Designing a minibinder against a Leptospira acetyltransferase

The site on this target, an acetyltransferase (GNAT) domain protein from Leptospira, mixes aromatic and aliphatic side chains with charged ones across helices, strands and loops. A binder has to cover the nonpolar surface while leaving the neighboring charges either a suitable partner or access to water.

Target sequence: MVFRQRVPSSFRLDVDTDLWLDCVQLKDLDGPWLSWLVDFNIIKWLEGPRMHIYNQKDLNEYWQKMESSETDLLLAIRFQGNHVGNITLTSISKFHLHATVGILLGERKIWNRGISRKCLEKVGDWALNPNGLNLVRLQAAAFSENPASVKAFLAAGFEIEGTWRKARCFDNQFYDMIWMARLAKGLL

Starting minibinder, 86 residues: MTFEEFIKMSEEEQEKFGDLFDEVAEELAKLAEKGEKPKLKKYEKNGRTMYTLTVKVKGKKKKLELSEFFLLFLMRKVAVEKEKMK

The predicted pose of the binder on its target:
Amino acid sequence: MVFRQRVPSSFRLDVDTDLWLDCVQLKDLDGPWLSWLVDFNIIKWLEGPRMHIYNQKDLNEYWQKMESSETDLLLAIRFQGNHVGNITLTSISKFHLHATVGILLGERKIWNRGISRKCLEKVGDWALNPNGLNLVRLQAAAFSENPASVKAFLAAGFEIEGTWRKARCFDNQFYDMIWMARLAKGLL
Amino acid sequence: MTFEEFIKMSEEEQEKFGDLFDEVAEELAKLAEKGEKPKLKKYEKNGRTMYTLTVKVKGKKKKLELSEFFLLFLMRKVAVEKEKMK
């Protein structure tokens, strides 16, 4: 419950002109979100629960789980007033002061505009700040075959820490994961 | 088409595959609403299960060769397309 005190229903992080992060709202469940999750060009490198959302009921259940979670935070990316993607902070630890970051941009027409970098940078600034989540570390993983994701994290202040070889399996093939982290300033 | 084959394609080729995948999903959703089924054949290739899906898209027969991974993902997209029709 501690991090929830820092994310009220009115929570908002301004990122850039017409670009901000806020809480997912009930109306977002009826928007384009489900269509992103069945568009393979959008989610080909996504992990975990999103690969198990098959219909509207699954999406609603996912949202309710995230809304009540004590360790996971789901944020909406808003561009020009539209829901265009999500950022997640998962495995938020109040004891170890770290979390795992994930991002999805569901609207391909806005890719390659620095939006991922800007959003990752801003959420990192907030999460690693005493006035935000007061974390000391954010980690993220990207498939080695997804260099655009690696580049976005590096540009947002993350640094590569290592490669987990053959750490993921799907469609009968094993894939490497590049692990990266960003640390709070002043922790030298 | 397997996931390994897909990720080795150029971005342009991936987009074209995605467009075909979307068109096929729409046609399969229409068939399901009519109570009709596409022609689907299972076979083995290099020790893995593969599927040949035959469906008409804009009056032309299209054959897709899909791994189980892609077939299951296609069925997810068909389900979403059917919900849009309601």
């Amino acid at each position: 419950m501690v991090f929830r005190q820092r994310v009220p229903s009115s929570f908002r992080l301004d990122v850039d002109t017409d670009l901000w992060l806020d809480c997912v709202q009930l109306k977002d469940l009826d928007g384009p979100w489900l269509s992103w999750l069945v568009d393979f060009n959008i989610i080909k490198w996504l992990e975990g629960p999103r690969m198990h959302i098959y219909n509207q009921k699954d999406l609603n259940e996912y949202w309710q789980k995230m809304e009540s979670s004590e360790t996971d935070l789901l944020l909406a990316i808003r561009f020009q007033g539209n829901h265009v993607g999500n950022i997640t902070l998962t495995s938020i630890s109040k004891f170890h002061l770290h979390a795992t970051v994930g991002i999805l941009l569901g609207e391909r027409k806005i890719w390659n505009r620095g939006i991922s970098r800007k959003c990752l940078e801003k959420v990192g600034d907030w999460a690693l700040n005493p006035n935000g989540l007061n974390l000391v570390r954010l980690q993220a993983a990207a498939f080695s075959e997804n260099p655009a994701s690696v580049k976005a994290f590096l540009a947002a202040g993350f640094e590569i820490e290592g490669t987990w070889r053959k750490a993921r399996c799907f469609d009968n093939q094993f894939y490497d994961m590049i692990w990266m982290a960003r640390l709070a300033k002043g922790l030298l | 088409m397997t996931f390994e084959e897909f990720i080795k394609m150029s971005e342009e080729e991936q987009e074209k595959f995605g467009d075909l995948f979307d068109e096929v999903a729409e046609e399969l959703a229409k068939l399901a609403e009519k109570g009709e089924k596409p022609k689907l054949k299972k076979y083995e290739k290099n020790g893995r299960t593969m599927y040949t899906l035959t469906v008409k898209v804009k009056g032309k027969k299209k054959k897709l060769e899909l791994s189980e991974f892609f077939l299951l993902f296609l069925m997810r997209k068909v389900a979403v397309e059917k919900e849009k029709m309601k």

All structures and binding effects described here are computed predictions, and none has been measured. In the starting model, the binder's first helix lies against target Phe40, Trp45, Phe170 and Tyr175. Its second helix makes polar contacts with target Asn41, Lys44 and Arg108, and its third runs from target Phe170 past Phe40 to Val38 and Leu34. Each variant adds one mutation to the working design, the best design so far, and is compared with it.

Mutating lysine 77 to valine in the binder's third helix is predicted to weaken binding. Lys77 rests against target Val38, whereas the valine variant cannot be placed on the target with confidence. Lysine has a long hydrocarbon stem beneath its charge, and valine may be too short to replace it.

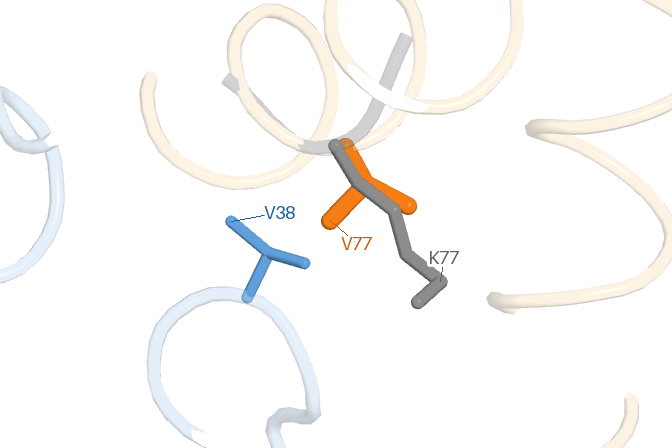
Binder lysine 77 to valine beside target Val38, with the old side chain in gray, the new one in orange and target residues in blue. Each close-up shows one of several predicted models, with close polar atoms joined by dashes; the discussion ignores those that don't recur across predictions.

Predicted affinity falls when phenylalanine 3, in the first helix, is changed to leucine. Phe3 touches target Phe40, Lys44, Trp45, Phe170, Asp171 and Tyr175, and its backbone hydrogen bonds to Asp171. The variant gives no reliable bound structure, but a reasonable inference is that this aromatic pocket suits a flat ring better than a smaller, branched side chain.

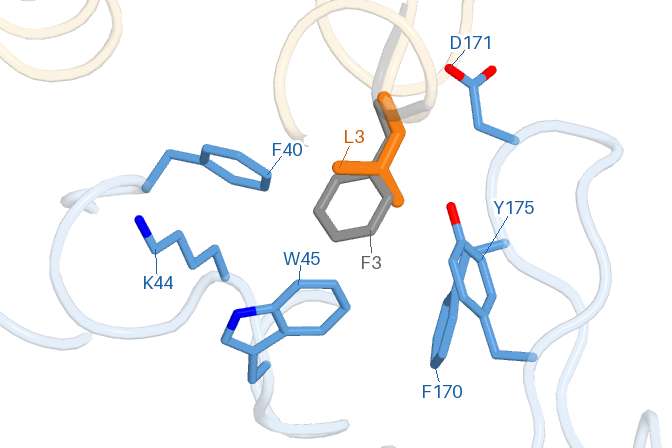
Binder phenylalanine 3 to leucine among target Phe40, Trp45, Phe170 and Tyr175.

Changing phenylalanine 70 to methionine in the third helix leaves predicted binding about the same. Both side chains lie against target Phe40, so a flexible nonpolar chain seems able to do the ring's job here. The working design keeps Phe70.

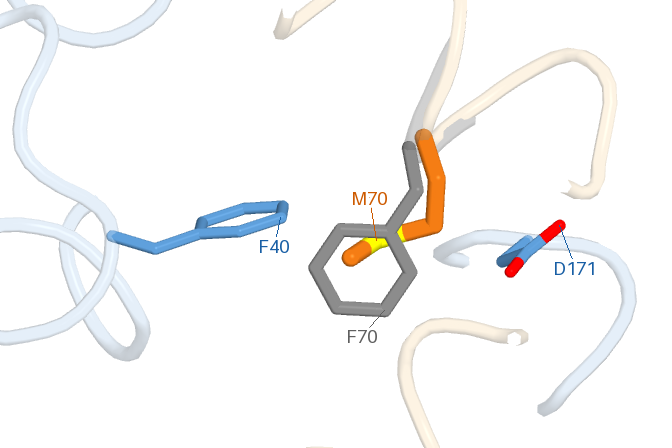
Binder phenylalanine 70 to methionine, with target Phe40 and Asp171.

With phenylalanine 3 changed to tyrosine, predicted affinity holds steady. Tyr3 stays against target Phe40, Phe170, Asp171 and Tyr175 and adds a hydrogen bond to the backbone of Lys44, but gives up packing with Lys44 and Trp45. Binder Phe6 now touches target Lys44. The gains and losses may cancel, and the mutation is not kept.

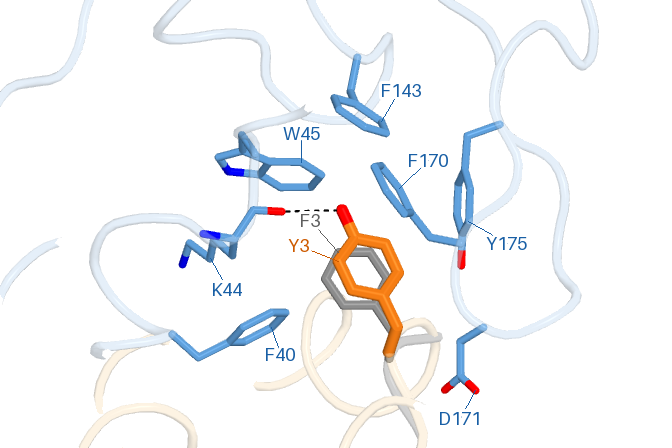
Binder phenylalanine 3 to tyrosine among target Phe40, Lys44, Trp45, Phe170 and Tyr175.

Mutating lysine 77 to isoleucine is predicted to strengthen binding. Ile77 keeps the contact with target Val38 and also reaches Phe40. It is one carbon larger than valine, which suggests that a nonpolar residue helps here only if it reaches far enough. Other contacts shift too: binder Asp19 gains a hydrogen bond to target Asn41, for example, while binder Gln14 loses one to target Lys44. This variant becomes the working design.

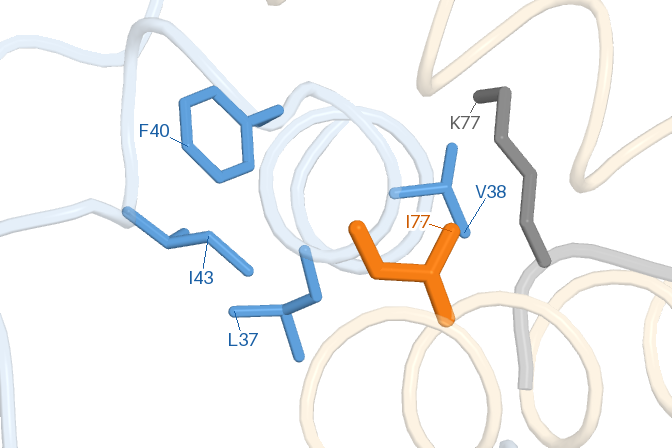
Binder lysine 77 to isoleucine, with target Leu37, Val38, Phe40 and Ile43.

In the second helix, changing phenylalanine 17 to tryptophan is predicted to impair binding severely. Phe17 leans on target Phe40 in the working design, but Trp17 finds no lasting contact with the target. Although a few contacts appear elsewhere, binder Asp19 loses its bond to target Asn41, and the first helix loses packing with target Glu145 and Asp171. The larger ring probably fits poorly and shifts its neighbors.

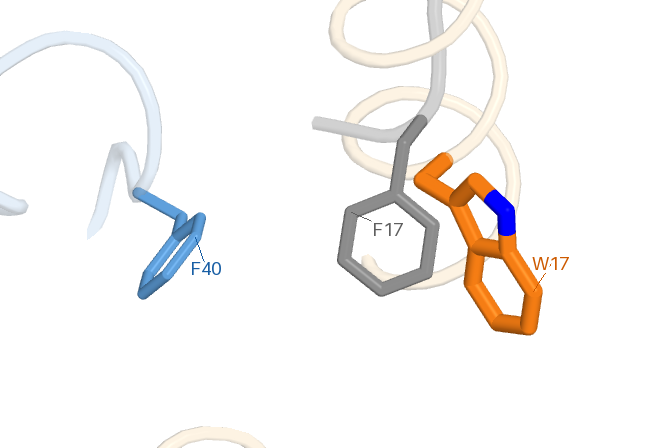
Binder phenylalanine 17 to tryptophan beside target Phe40.

Changing glutamate 15 to proline, also in the second helix, makes predicted affinity fall sharply. Glu15 forms a salt bridge with target Arg108 and a backbone hydrogen bond with target Asn41, while the variant has no dependable binding mode. Proline removes the charge and lacks the amide hydrogen used in helical bonding, so lost pairing, a distorted backbone or both could be responsible.

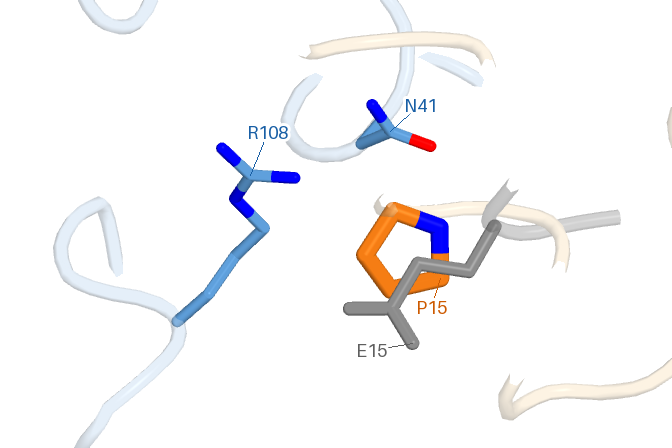
Binder glutamate 15 to proline, with target Asn41 and Arg108.

The mutation of valine 80 to leucine, late in the third helix, is predicted to diminish binding. Val80 touches target Val38 and Tyr54. Leu80 keeps Val38 but trades Tyr54 for Leu34, and binder Phe3 loses its packing against target Asp171. A compact side chain may let this helix seat better.

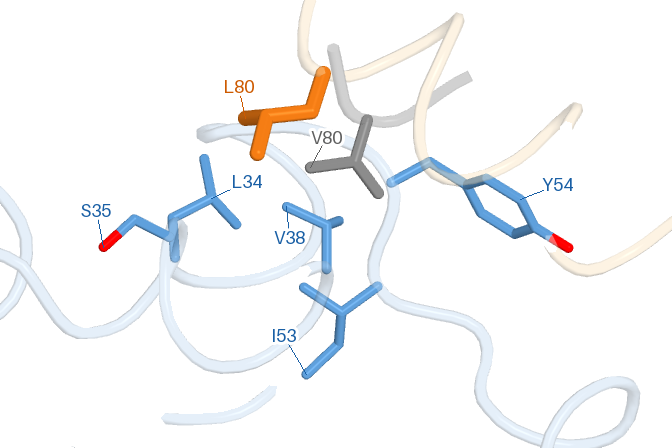
Binder valine 80 to leucine near target Leu34, Val38 and Tyr54.

Mutating phenylalanine 3 to isoleucine is predicted to weaken binding greatly. In the working design the ring sits among target Trp45, Phe143, Phe170, Asp171 and Tyr175, and without it the model settles on no trustworthy complex. As with leucine, hydrophobicity alone appears insufficient for this pocket.

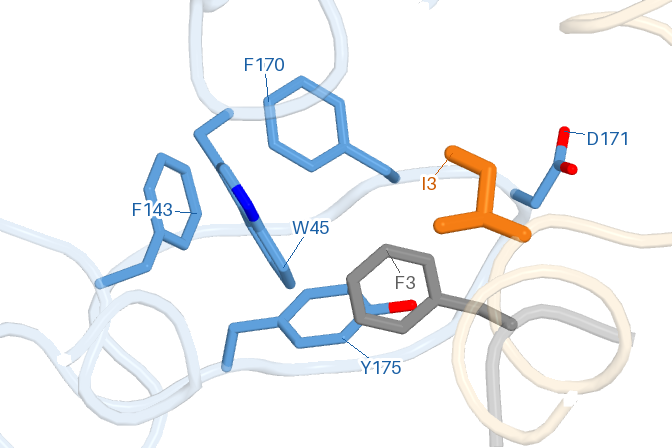
Binder phenylalanine 3 to isoleucine among target Trp45, Phe143, Phe170 and Tyr175.

When phenylalanine 69, early in the third helix, is changed to asparagine, predicted affinity falls steeply. Phe69 covers target Phe170 and Asp171, and the variant's position on the target is uncertain. A small polar amide is probably a poor partner for the target's ring, and it is costly to remove from water unless it finds hydrogen bonds.

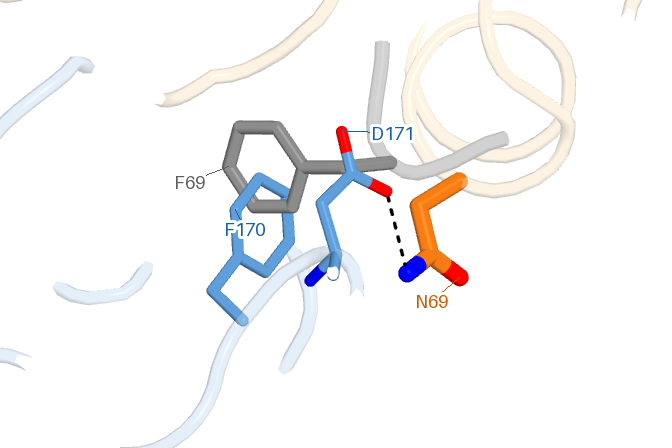
Binder phenylalanine 69 to asparagine, with target Phe170 and Asp171.

Changing phenylalanine 69 to glycine is predicted to impair binding. The ring's packing disappears, but the Gly69 backbone hydrogen bonds to target Asp171, binder Phe70 reaches target Phe170, and binder Arg76 bonds to the backbone of target Met51. This partial compensation may explain why glycine costs less than asparagine. Phe69 stays.

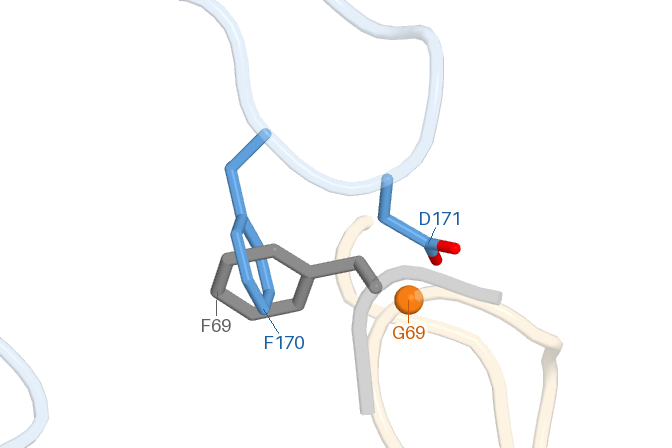
Binder phenylalanine 69 to glycine, with target Phe170 and Asp171.

Mutating phenylalanine 3 to tryptophan is predicted to boost binding. Trp3 retains target Trp45, Phe170, Asp171 and Tyr175 as neighbors, along with the backbone hydrogen bond to Asp171. It touches target Lys44 in place of Phe143, while binder Ile7 loses contact with target Trp45. The broad indole may fill the pocket more fully, consistent with tyrosine being tolerated and both aliphatic residues faring poorly. Trp3 joins Ile77 in the working design.

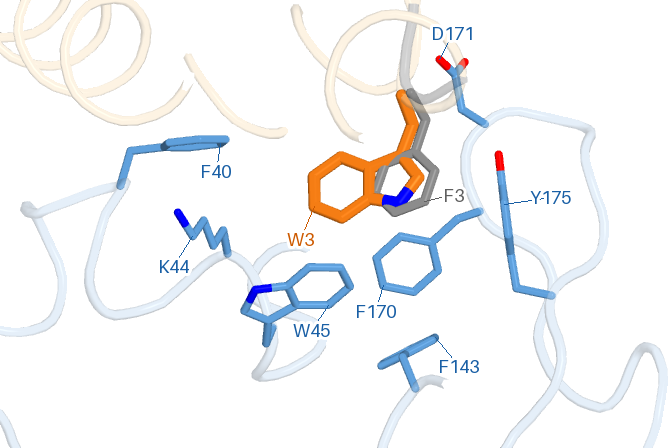
Binder phenylalanine 3 to tryptophan among target Lys44, Trp45, Phe143, Phe170 and Tyr175.

With aspartate 22 changed to asparagine in the second helix, predicted affinity rises substantially. Asp22 hydrogen bonds to the backbone of target Phe40, but holds its negative charge close to target Asp39. Asn22, neutral and nearly the same shape, keeps that bond and forms another with Asp39. The likely benefit is that a repulsion becomes an attraction. Elsewhere, binder Lys84 gains contact with target Ser35, and binder Arg48 loses packing with target Asp171 while retaining their salt bridge. Asn22 is carried forward.

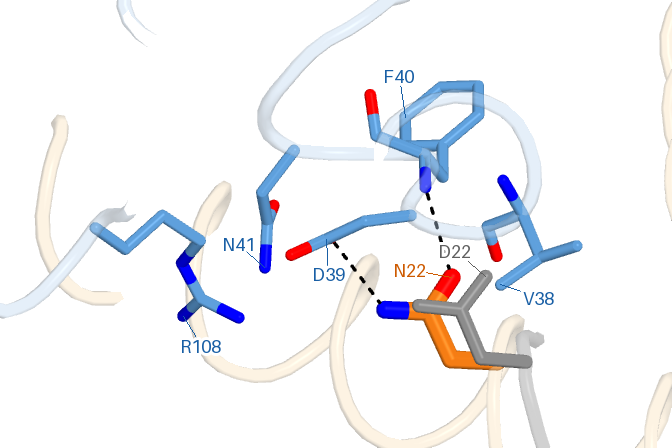
Binder aspartate 22 to asparagine near target Asp39, Phe40 and Asn41.

Changing phenylalanine 73 to lysine in the third helix has little effect on predicted binding. Phe73 lies against target Phe40, Ile43, Lys44 and Met51, whereas Lys73 only grazes Phe40 and Lys44. The contacts do not explain why this loss is tolerated. The working design retains Phe73.

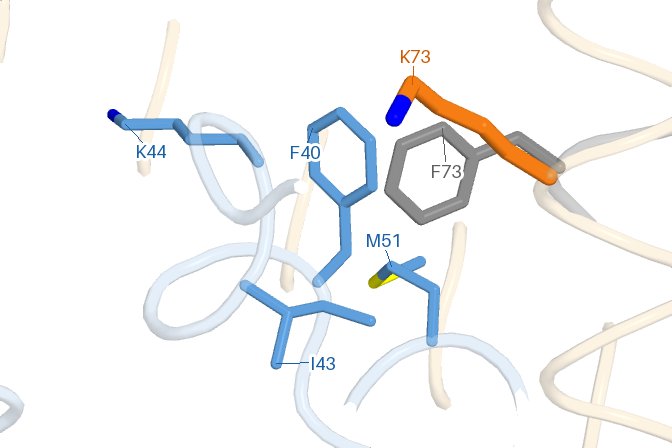
Binder phenylalanine 73 to lysine, with target Phe40, Ile43, Lys44 and Met51.

Mutating phenylalanine 69 to tyrosine leaves predicted affinity essentially unchanged. Tyr69 covers target Phe170 and Asp171 just as Phe69 does, and binder Trp3 picks up target Phe40. Set beside asparagine and glycine, this suggests that the ring matters and the hydroxyl adds little. The mutation is not adopted.

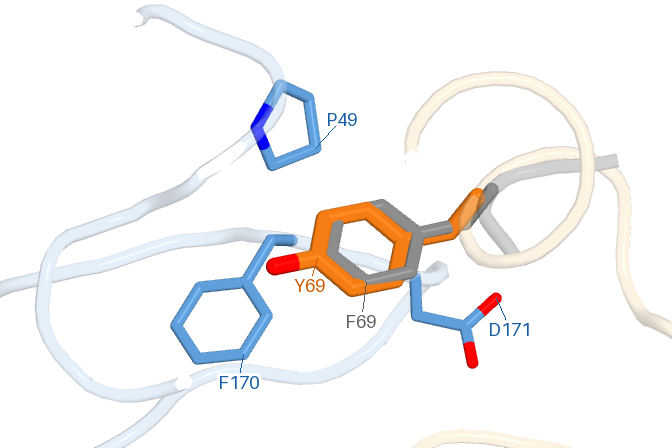
Binder phenylalanine 69 to tyrosine, with target Pro49, Phe170 and Asp171.

The change of valine 80 to phenylalanine is predicted to weaken binding. Both residues touch target Leu34, Val38 and Tyr54, but with the ring present, binder Glu81 parts from target Val38 and binder Lys84 from target Ser35. Extra bulk may push the helix end away, in keeping with the leucine result, and Val80 remains.

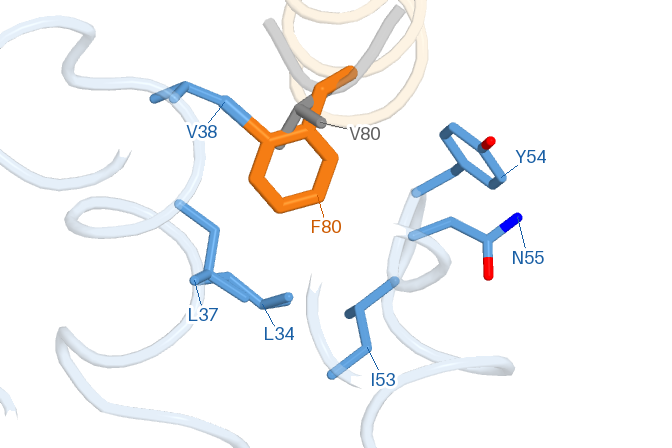
Binder valine 80 to phenylalanine near target Leu34, Val38 and Tyr54.

When phenylalanine 6 in the first helix is changed to tryptophan, predicted binding stays level. Either ring rests on target Phe40 and Lys44. Binder Trp3 gains contact with target Phe40 and binder Arg76 bonds to the backbone of target Arg50, with no clear net benefit. There seems to be room for the larger ring, but Phe6 is kept.

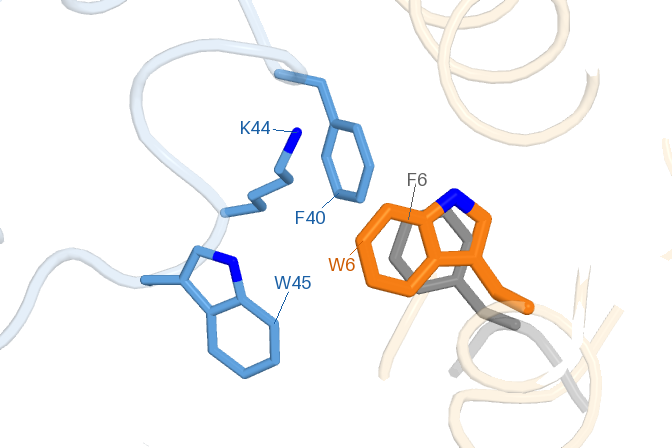
Binder phenylalanine 6 to tryptophan, with target Phe40, Lys44 and Trp45.

The best design overall combines phenylalanine 3 to tryptophan, aspartate 22 to asparagine and lysine 77 to isoleucine. It is predicted to bind far more strongly than the starting design, and its interface is modelled with confidence.

Final sequence: MTWEEFIKMSEEEQEKFGDLFNEVAEELAKLAEKGEKPKLKKYEKNGRTMYTLTVKVKGKKKKLELSEFFLLFLMRIVAVEKEKMK

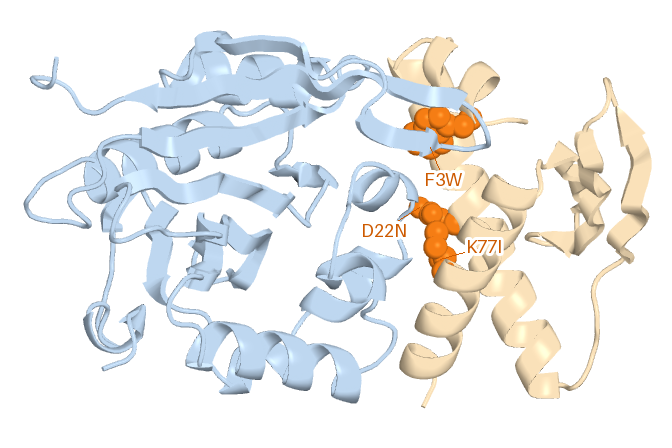
The whole final complex, with the target in pale blue, the binder in pale orange and the side chains that differ from the start as orange spheres.

Against this target, the predictions favor aromatic rings at binder positions 3 and 69. Tryptophan is the best residue tried at position 3, in the pocket lined by target Trp45, Phe170 and Tyr175, and either phenylalanine or tyrosine serves at position 69, over target Phe170. Target Phe40 is surrounded by nonpolar binder residues, including Phe6, Phe17, Phe21, Phe70 and Ile77. Size appears to matter position by position: the models prefer the reach of isoleucine at 77, phenylalanine over tryptophan at 17, and compact valine at 80. Positions 6, 70 and 73 each tolerate the one substitution tried.

Among the polar contacts, the predictions favor a neutral hydrogen-bonding amide at binder position 22, next to target Asp39. The best model also pairs binder Glu15 and Asp19 with target Arg108, and binder Arg48 and Ser67 with target Asp171, though of these only Glu15 is probed by mutation. On the computed evidence, a binder should avoid a negative charge at 22, leucine or isoleucine at 3, proline at 15, loss of the ring at 69, a side chain as short as valine at 77, and added bulk at 17 or 80.